The target is an HTH LytTR-type domain-containing protein from Leptospira perolatii, possibly a single domain of it: MPPIVADGVFLKTVTGPIFIRNDFILFISAEGKHCQVHTKDERIEVIGTLKEVIERTNPVLFKRVHRQYILNLTHLCYIKYSTTSRRHTAVLDDDDKTEVPVSEIYL

The starting binder is a nanobody (VHH) of 117 residues: QVQLQESGGGLVQPGGSLRLSCAASGSISSIAVMGWYRQAPGKQREPVAISAEGLPPNYAEPVKGRFTISRDNAQNKVYLQMNSLKPEDTAVYYCWLRHTGTRWTSWGQGTQVTVSS

Predicted starting complex, target first:
């Protein structure tokens, strides 16, 4: 029996608050003074810094993995490492297999 | 298909300990993400602990320092060690996992944990 994922996050946008279900969110990125919530279908601009935004998220499911990125762990397939670039990237479970940088200091 | 069965629940006094196990059967290659959720009567199911390959485990704030998630890949088992249990920990506990490279998750049927004098 699949679990009921009823929880989400309330975030601020320029047109007012929005509720986004946790399972829709792949990752969140910093974009200037604001953040972008990346879903499978669209990108949603939200007001606040990554620090402010993550405080509104469920800390079990969301983890800051880079100065500019918060990852939804439930969408992680694996983390790969390149010995050439010495960088880690998270590969997500969306159709495009989106890659998100991971900084070692956040590991 | 992967089938999950939780065990190790029961009745325990406050301050006690329990170790939950989650046995996986079927075709299993590797586990990318695993976790435990719980659902208390009349409440929504909530995540308790999640472990993703290559990252430290995350825990819900009320259980940090008391609960530890772990795995034994050779036996296809996932564990939740629960120490210093409180009445607020009373719930049905569900395990779940996601295999590497797939979107599909598997869920167990749940095991009851009751913390009461």
């Amino acid at each position: 029996m699949p679990p009921i994922v009823a929880d989400g996050v309330f975030l601020k946008t320029v047109t007012g608050p929005i509720f986004i279900r946790n399972d829709f969110i792949l990752f969140i990125s910093a974009e200037g003074k604001h953040c972008q919530v990346h879903t499978k279908d669209e990108r949603i601009e939200v007001i606040g810094t990554l620090k402010e935004v993550i405080e509104r998220t469920n800390p079990v499911l969301f983890k800051r993995v880079h100065r500019q990125y918060i990852l939804n762990l439930t969408h992680l397939c694996y983390i790969k490492y390149s010995t050439t670039s010495r960088r880690h990237t998270a590969v997500l479970d969306d159709d495009d297999k989106t890659e998100v940088p991971v900084s070692e200091i956040y590991l | 298909q992967v089938q999950l069965q939780e065990s190790g629940g029961g009745l325990v006094q406050p301050g006690g300990s329990l170790r939950l196990s989650c046995a996986a059967s079927g075709s299993i290659s590797s586990i990318a993400v695993m976790g435990w959720y719980r659902q208390a009567p009349g409440k929504q199911r909530e995540p308790v602990a999640i472990s993703a390959e290559g990252l430290p485990p995350n825990y819900a704030e009320p259980v940090k320092g008391r609960f530890t998630i772990s795995r034994d890949n050779a036996q296809n088992k996932v564990y939740l060690q629960m120490n210093s249990l409180k009445p607020e920990d009373t719930a049905v506990y569900y395990c779940w996992l996601r295999h590497t490279g797939t979107r599909w998750t598997s869920w167990g049927q749940g095991t009851q944990v009751t913390v009461s004098s």

The site on the target combines a loop bearing P59, V60 and L61, a helical stretch from L73 to H75, and, just past L76, a strand from C77 to I79. Much of this surface is nonpolar, but it also includes the basic K63 and an acidic loop containing D93 and D95. In the starting complex, the binder's CDR2 lies against target V60, K63, L73, I79 and L107. CDR1 meets target L76 and C77, while CDR3 reaches target T74, Y78 and the acidic loop.

Residues are numbered sequentially along each chain, without an antibody numbering scheme. All structures and effects on binding described here come from computation, and none from experiment. Each mutant is made from the best design so far, the incumbent, and is compared with it.

The change N58L, in CDR2, is predicted to be deleterious. The binder's asparagine rests on target V60 and hydrogen-bonds to the backbone of target P59 and V60. Leucine keeps the V60 contact and also reaches target K63 and L73, but its side chain cannot form hydrogen bonds. The added nonpolar contact apparently fails to repay the loss of an amide matched to the loop's backbone.

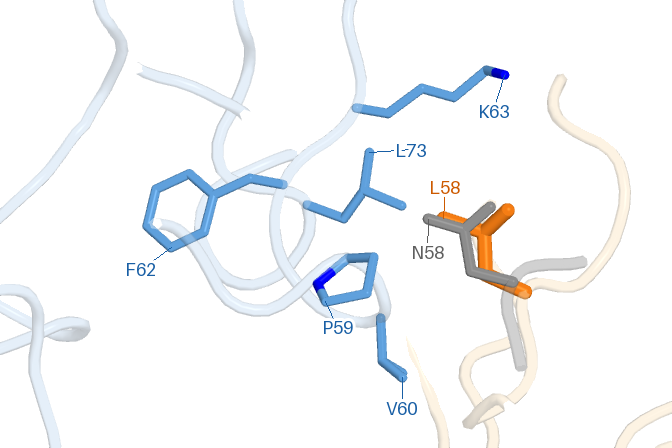
N58L near target P59, V60, F62, K63 and L73, with the old side chain in gray, the new one in orange and target residues in blue. Only one of the repeated predictions is pictured each time, with dashes for its possible hydrogen bonds; the description keeps to bonds found in a majority of the models.

A32V, in CDR1, is level with the incumbent by the score. Alanine touches target C77, and the larger valine extends to the flanking L76 and Y78. There seems to be room for a branched side chain, but the wider contact brings no evident advantage, and alanine stays.

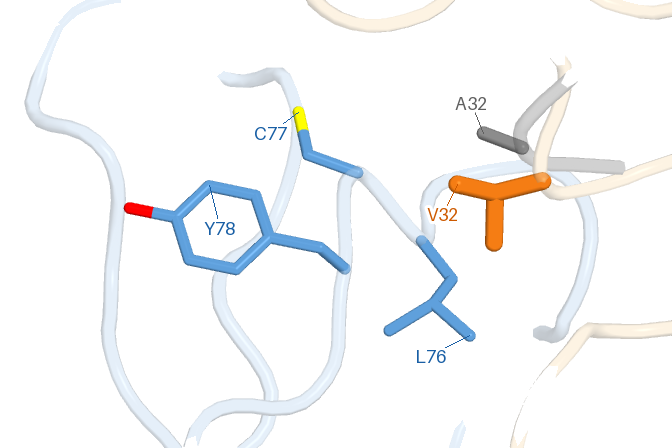
A32V beside target L76, C77 and Y78.

The CDR2 mutant Y59L is predicted to be neutral. Tyrosine only grazes target V60, and leucine does the same. With so little of either side chain engaged, the aromatic ring probably contributes little to recognition.

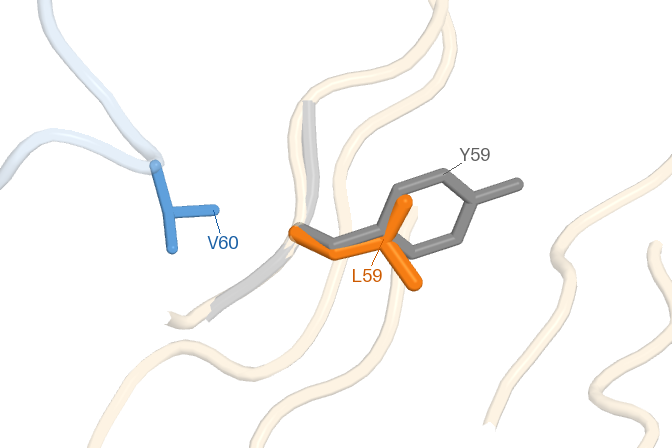
Y59L shown with target V60.

With A52E, also in CDR2, the design is far inferior by the score. The original alanine makes only glancing contact with target L76. The mutant cannot be placed reliably on the target, so there are no new contacts to explain the result. One possibility is that a long, charged side chain is hard to accommodate so close to a nonpolar surface.

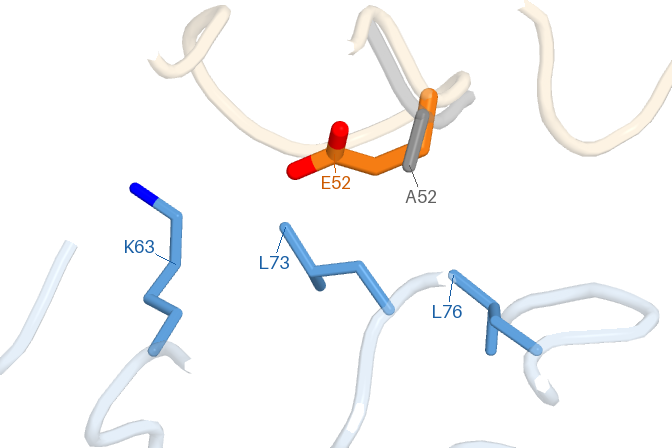
The A52E change, with target K63, L73 and L76 drawn.

R98S, in CDR3, leaves the score essentially unchanged. Arginine donates a hydrogen bond to the backbone of target T74 and forms a salt bridge with target D93. Serine gives up both and merely brushes T74. The arginine's interactions may therefore be worth little on balance, perhaps because they barely cover the cost of desolvating and ordering a flexible, charged group.

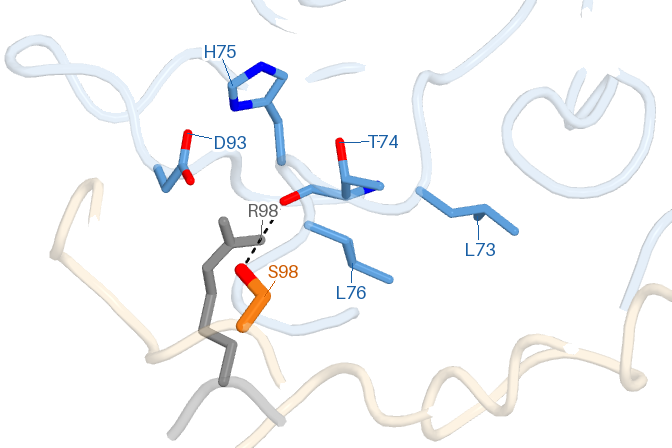
R98S with target L73, T74, H75, L76 and D93.

Tryptophan at the same position, R98W, is predicted to be deleterious. The indole lies against target T74 with neither the hydrogen bond nor the salt bridge, and binder I50 picks up a contact with target L61. Since serine loses the same polar interactions without penalty, the bulk or shape of the ring is the likelier cause.

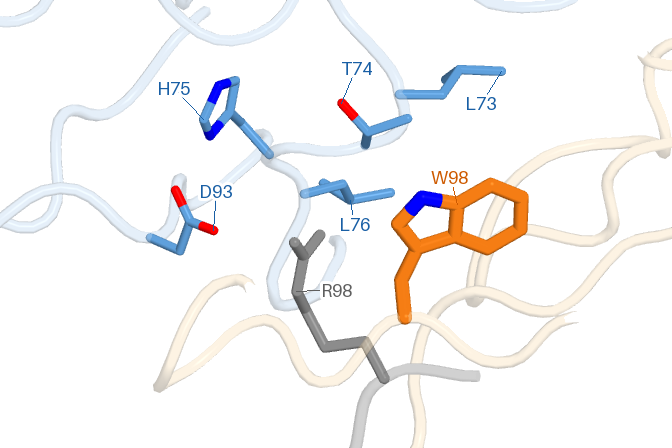
R98W alongside target L73 to L76 and D93.

The mutant Y59V scores about the same as the incumbent. Valine, like tyrosine and leucine, is only marginally in touch with target V60. Similar results for such different shapes suggest that binder position 59 is peripheral to the interface.

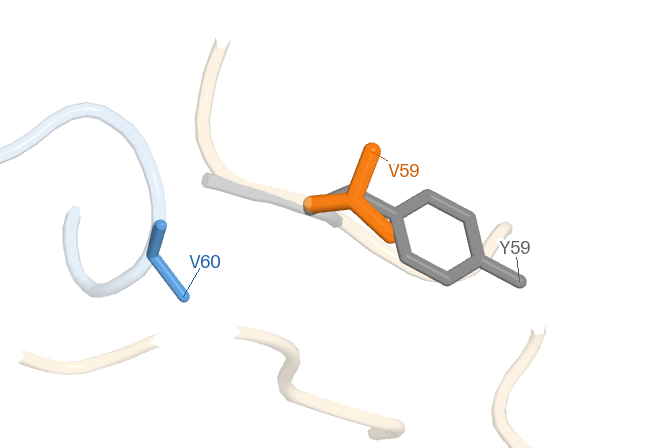
Y59V and target V60.

For R98N the prediction is neutral. Asparagine preserves the hydrogen bond to the backbone of target T74 but has no charge to pair with target D93. Like serine, it suggests that arginine's salt bridge is dispensable. The starting design remains the incumbent.

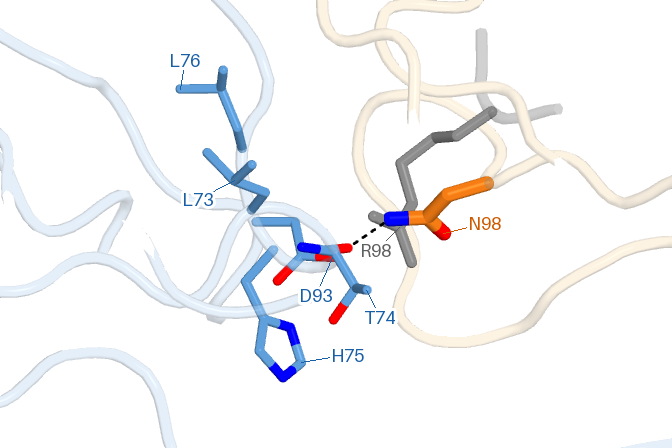
R98N amid target L73, T74, H75, L76 and D93.

The change R98K is far superior by the score and gives a new incumbent. Lysine keeps the salt bridge to target D93 and, in place of the hydrogen bond to T74, fits against target T74, H75, L76 and D93. In CDR2, binder P56 gains contact with target K63, and binder N58 adds a hydrogen bond to the backbone of target F62.

Charge alone cannot explain this, because arginine is also positive. More plausibly, lysine's slender chain settles along the surface while its amine reaches the carboxylate, a combination that arginine, serine, asparagine and tryptophan do not achieve here. Even a conservative change can alter how well a binder is seated.

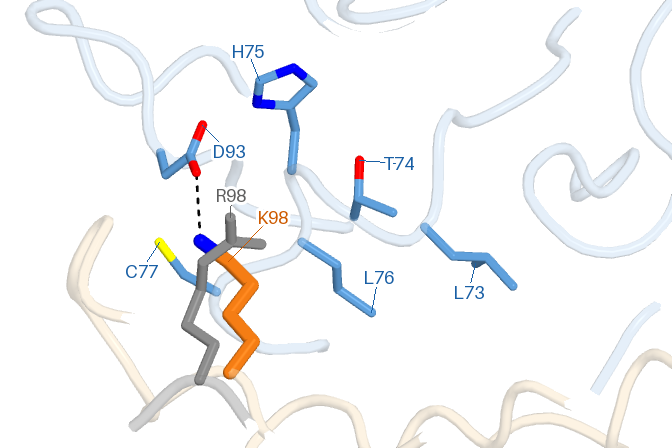
R98K with target L73 to C77 and D93.

L55A, made in CDR2 of the design now carrying K98, is predicted to be strongly deleterious. Leucine lies against target K63 and I79, whereas alanine holds no lasting contact with the target. The recently acquired contacts of binder P56 with target K63 and of binder N58 with target F62 also disappear. A new contact between binder Y94 and target P2 does not make up for them. The leucine appears to anchor its loop and help position its neighbours.

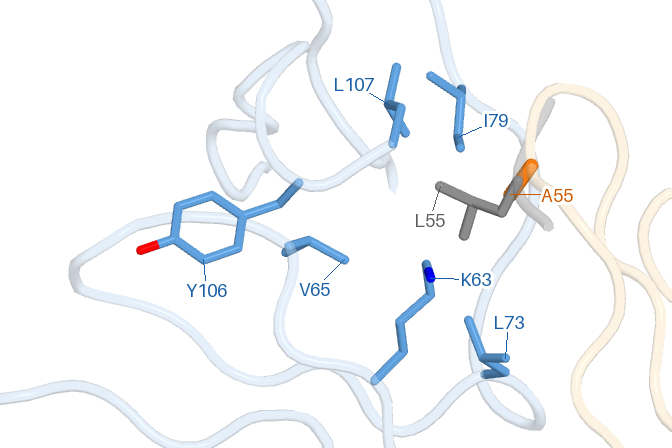
L55A among target K63, V65, L73, I79, Y106 and L107.

In CDR3, G101R makes no appreciable difference to the score. The glycine backbone hydrogen-bonds to target K97, while arginine finds no stable partner on the target. Binder A32 also shifts its contact from target C77 to Y78. The bond to K97 seems to matter little, and glycine is retained.

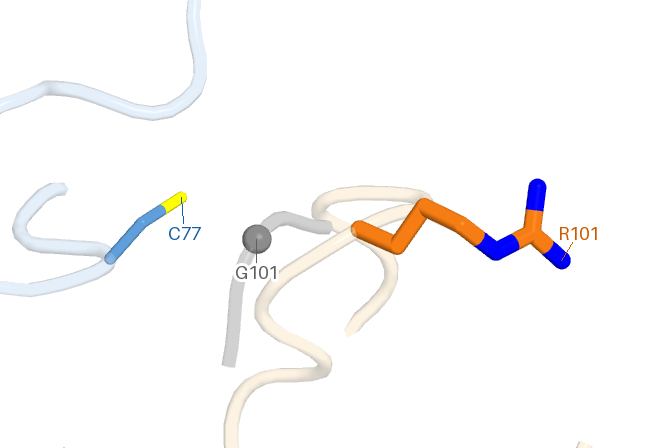
G101R shown with target C77.

R103L, further along CDR3, is inferior by the score. Both side chains touch target D93, but only arginine forms a salt bridge with target D95. Elsewhere, binder P56 parts from target K63 and binder G101 from target K97, while binder R45 and I50 gain contacts with target P2 and L61, respectively. A positive side chain probably suits this acidic loop better than a hydrocarbon does, though the wider shifts may contribute.

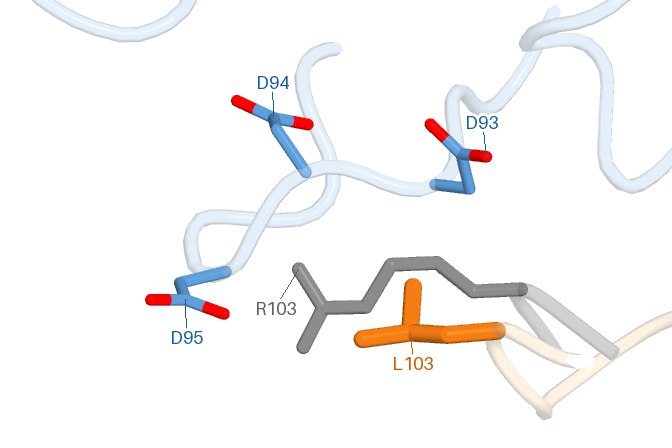
R103L next to target D93, D94 and D95.

The CDR2 change G54I is predicted to be beneficial, and it joins R98K in the incumbent. Glycine scarcely reaches target L107, whereas isoleucine rests on both I79 and L107 of the target. Its neighbours engage as well: binder A52 meets target L73, and binder E53 meets target L76 and Y78. The gain probably comes from covering aliphatic surface with an aliphatic side chain, together with a closer fit of the surrounding loop.

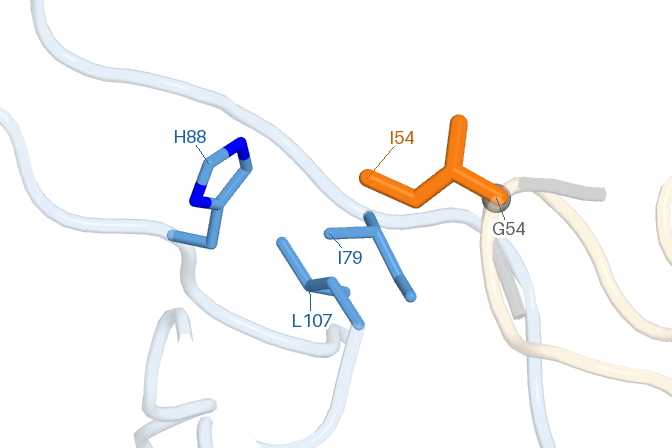
G54I with target I79, H88 and L107.

E53M, at the adjacent position, ties with this incumbent. Glutamate lies along target L76, Y78 and I79 and hydrogen-bonds to the I79 backbone. Methionine keeps the packing with Y78 and I79 but loses the rest, while binder I54 gains contact with target H88. Neither the charge nor the hydrogen bond appears essential, and the change is not carried forward.

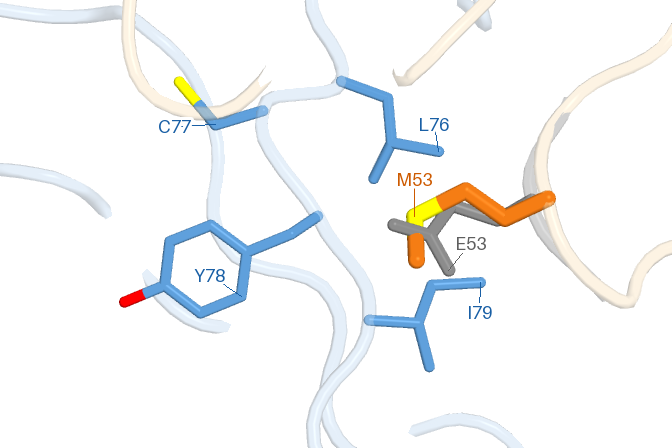
E53M beside target L76, C77, Y78 and I79.

The mutant P56N, also in CDR2, is predicted to be neutral. Proline touches target K63 and L107, and its backbone hydrogen-bonds to K63. Asparagine retains that bond and the L107 contact, and trades packing against K63 for a hydrogen bond to the L107 backbone. Binder I54 and L55 gain contacts with target H88 and L107, respectively, but binder N58 loses a hydrogen bond to target K63. These gains and losses may roughly cancel.

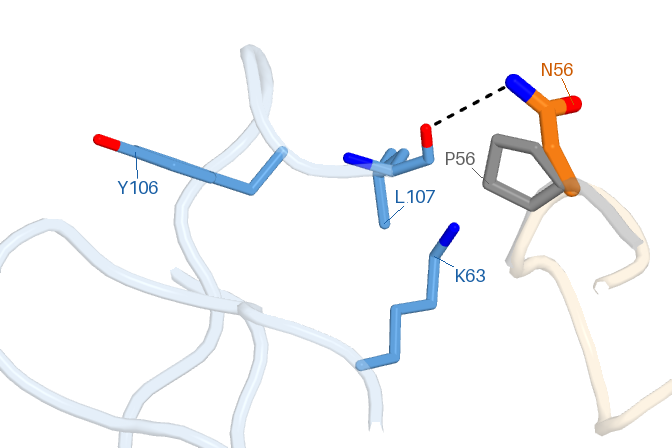
P56N near target K63, Y106 and L107.

E53S is neither superior nor inferior by the score. Of the glutamate's contacts, serine retains only the packing with target I79, and a main-chain hydrogen bond between binder G101 and target C77 is lost too. Taken with the methionine mutant, this suggests that position 53 contributes less than its close contact with the target would imply.

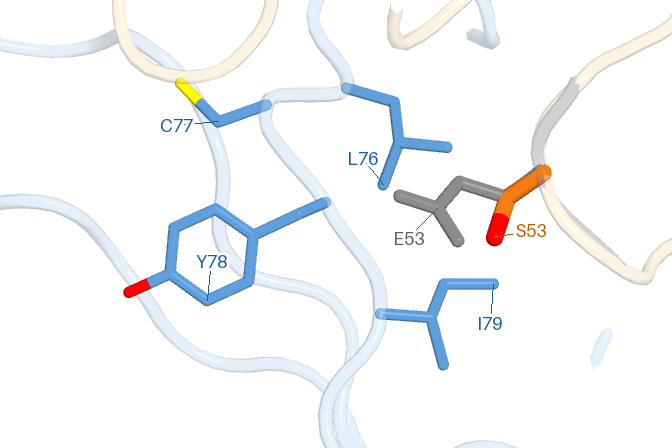
E53S with target L76 to I79.

The predicted effect of P56S is negligible. Serine keeps the backbone hydrogen bond to target K63 and bonds to it through the hydroxyl as well, but lacks proline's packing. Binder I54 and L55 again reach target H88 and L107, while binder A32 leaves target C77. Every residue tried at position 56 keeps the backbone bond, which may explain the tolerance. Proline stays.

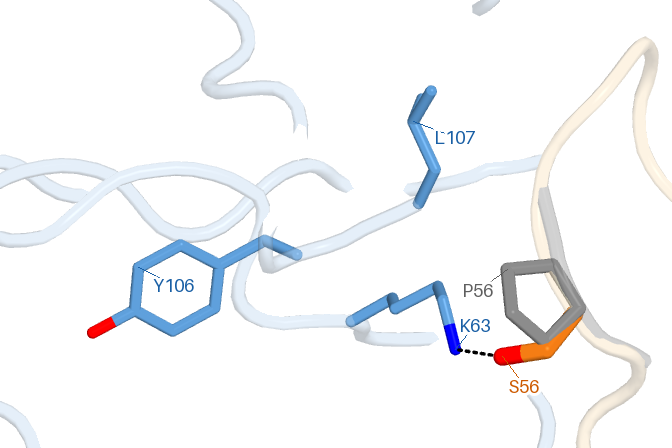
P56S alongside target K63, Y106 and L107.

The change I50G, in CDR2, is far inferior by the score. Isoleucine spans target V60 and L73, linking the loop to the helical stretch, whereas glycine is left with a faint contact to V60. Binder N58 loses its hydrogen bond to the backbone of target V60, and binder G101 its bond to target K97, although binder R45 gains one to the backbone of target P2. Removing the side chain probably leaves a gap over nonpolar surface, and glycine's flexibility may loosen the segment further.

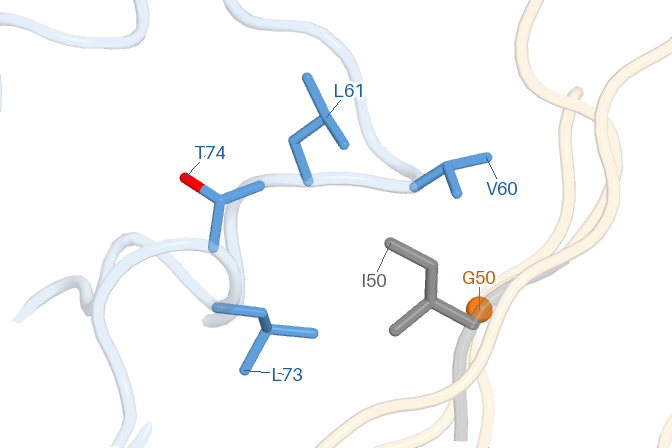
I50G with target V60, L61, L73 and T74.

The best design carries G54I and R98K, is far superior to the start by the score, and has a confidently predicted interface: QVQLQESGGGLVQPGGSLRLSCAASGSISSIAVMGWYRQAPGKQREPVAISAEILPPNYAEPVKGRFTISRDNAQNKVYLQMNSLKPEDTAVYYCWLKHTGTRWTSWGQGTQVTVSS

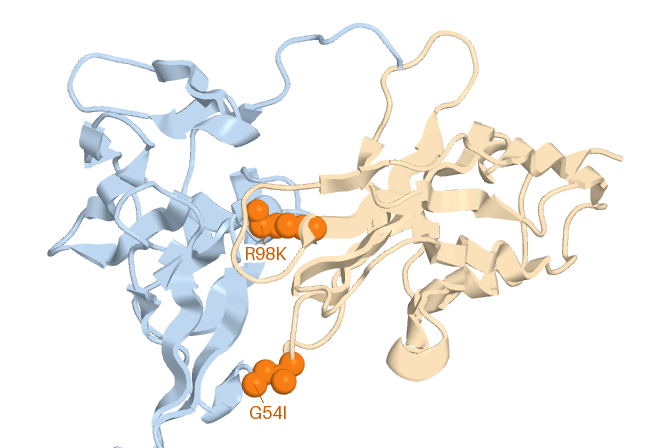
The final complex, with the target in pale blue, the binder in pale orange and the changed side chains, I54 and K98, as orange spheres.

The predictions favor a binder whose CDR2 covers the target's nonpolar surface with substantial aliphatic side chains: I50 against target V60 and L73, I54 against target I79 and L107, and L55 against target K63, V65 and I79. Beside these, binder position 58 does better with asparagine than with leucine, probably because the amide can bond to the backbone of target P59, V60 and F62. In CDR3 they favor positive charges facing the acidic loop, with R103 paired to target D95 and, specifically, lysine at 98, lying along target T74 to L76 and paired to D93.

Binder positions 32, 53, 56, 59 and 101 accept the replacements tried, without predicted gain. The changes to avoid, on this computed evidence, are cutting back I50 or L55, exchanging N58 or R103 for a nonpolar residue such as leucine, putting a bulky tryptophan at 98, and replacing the small A52 with glutamate.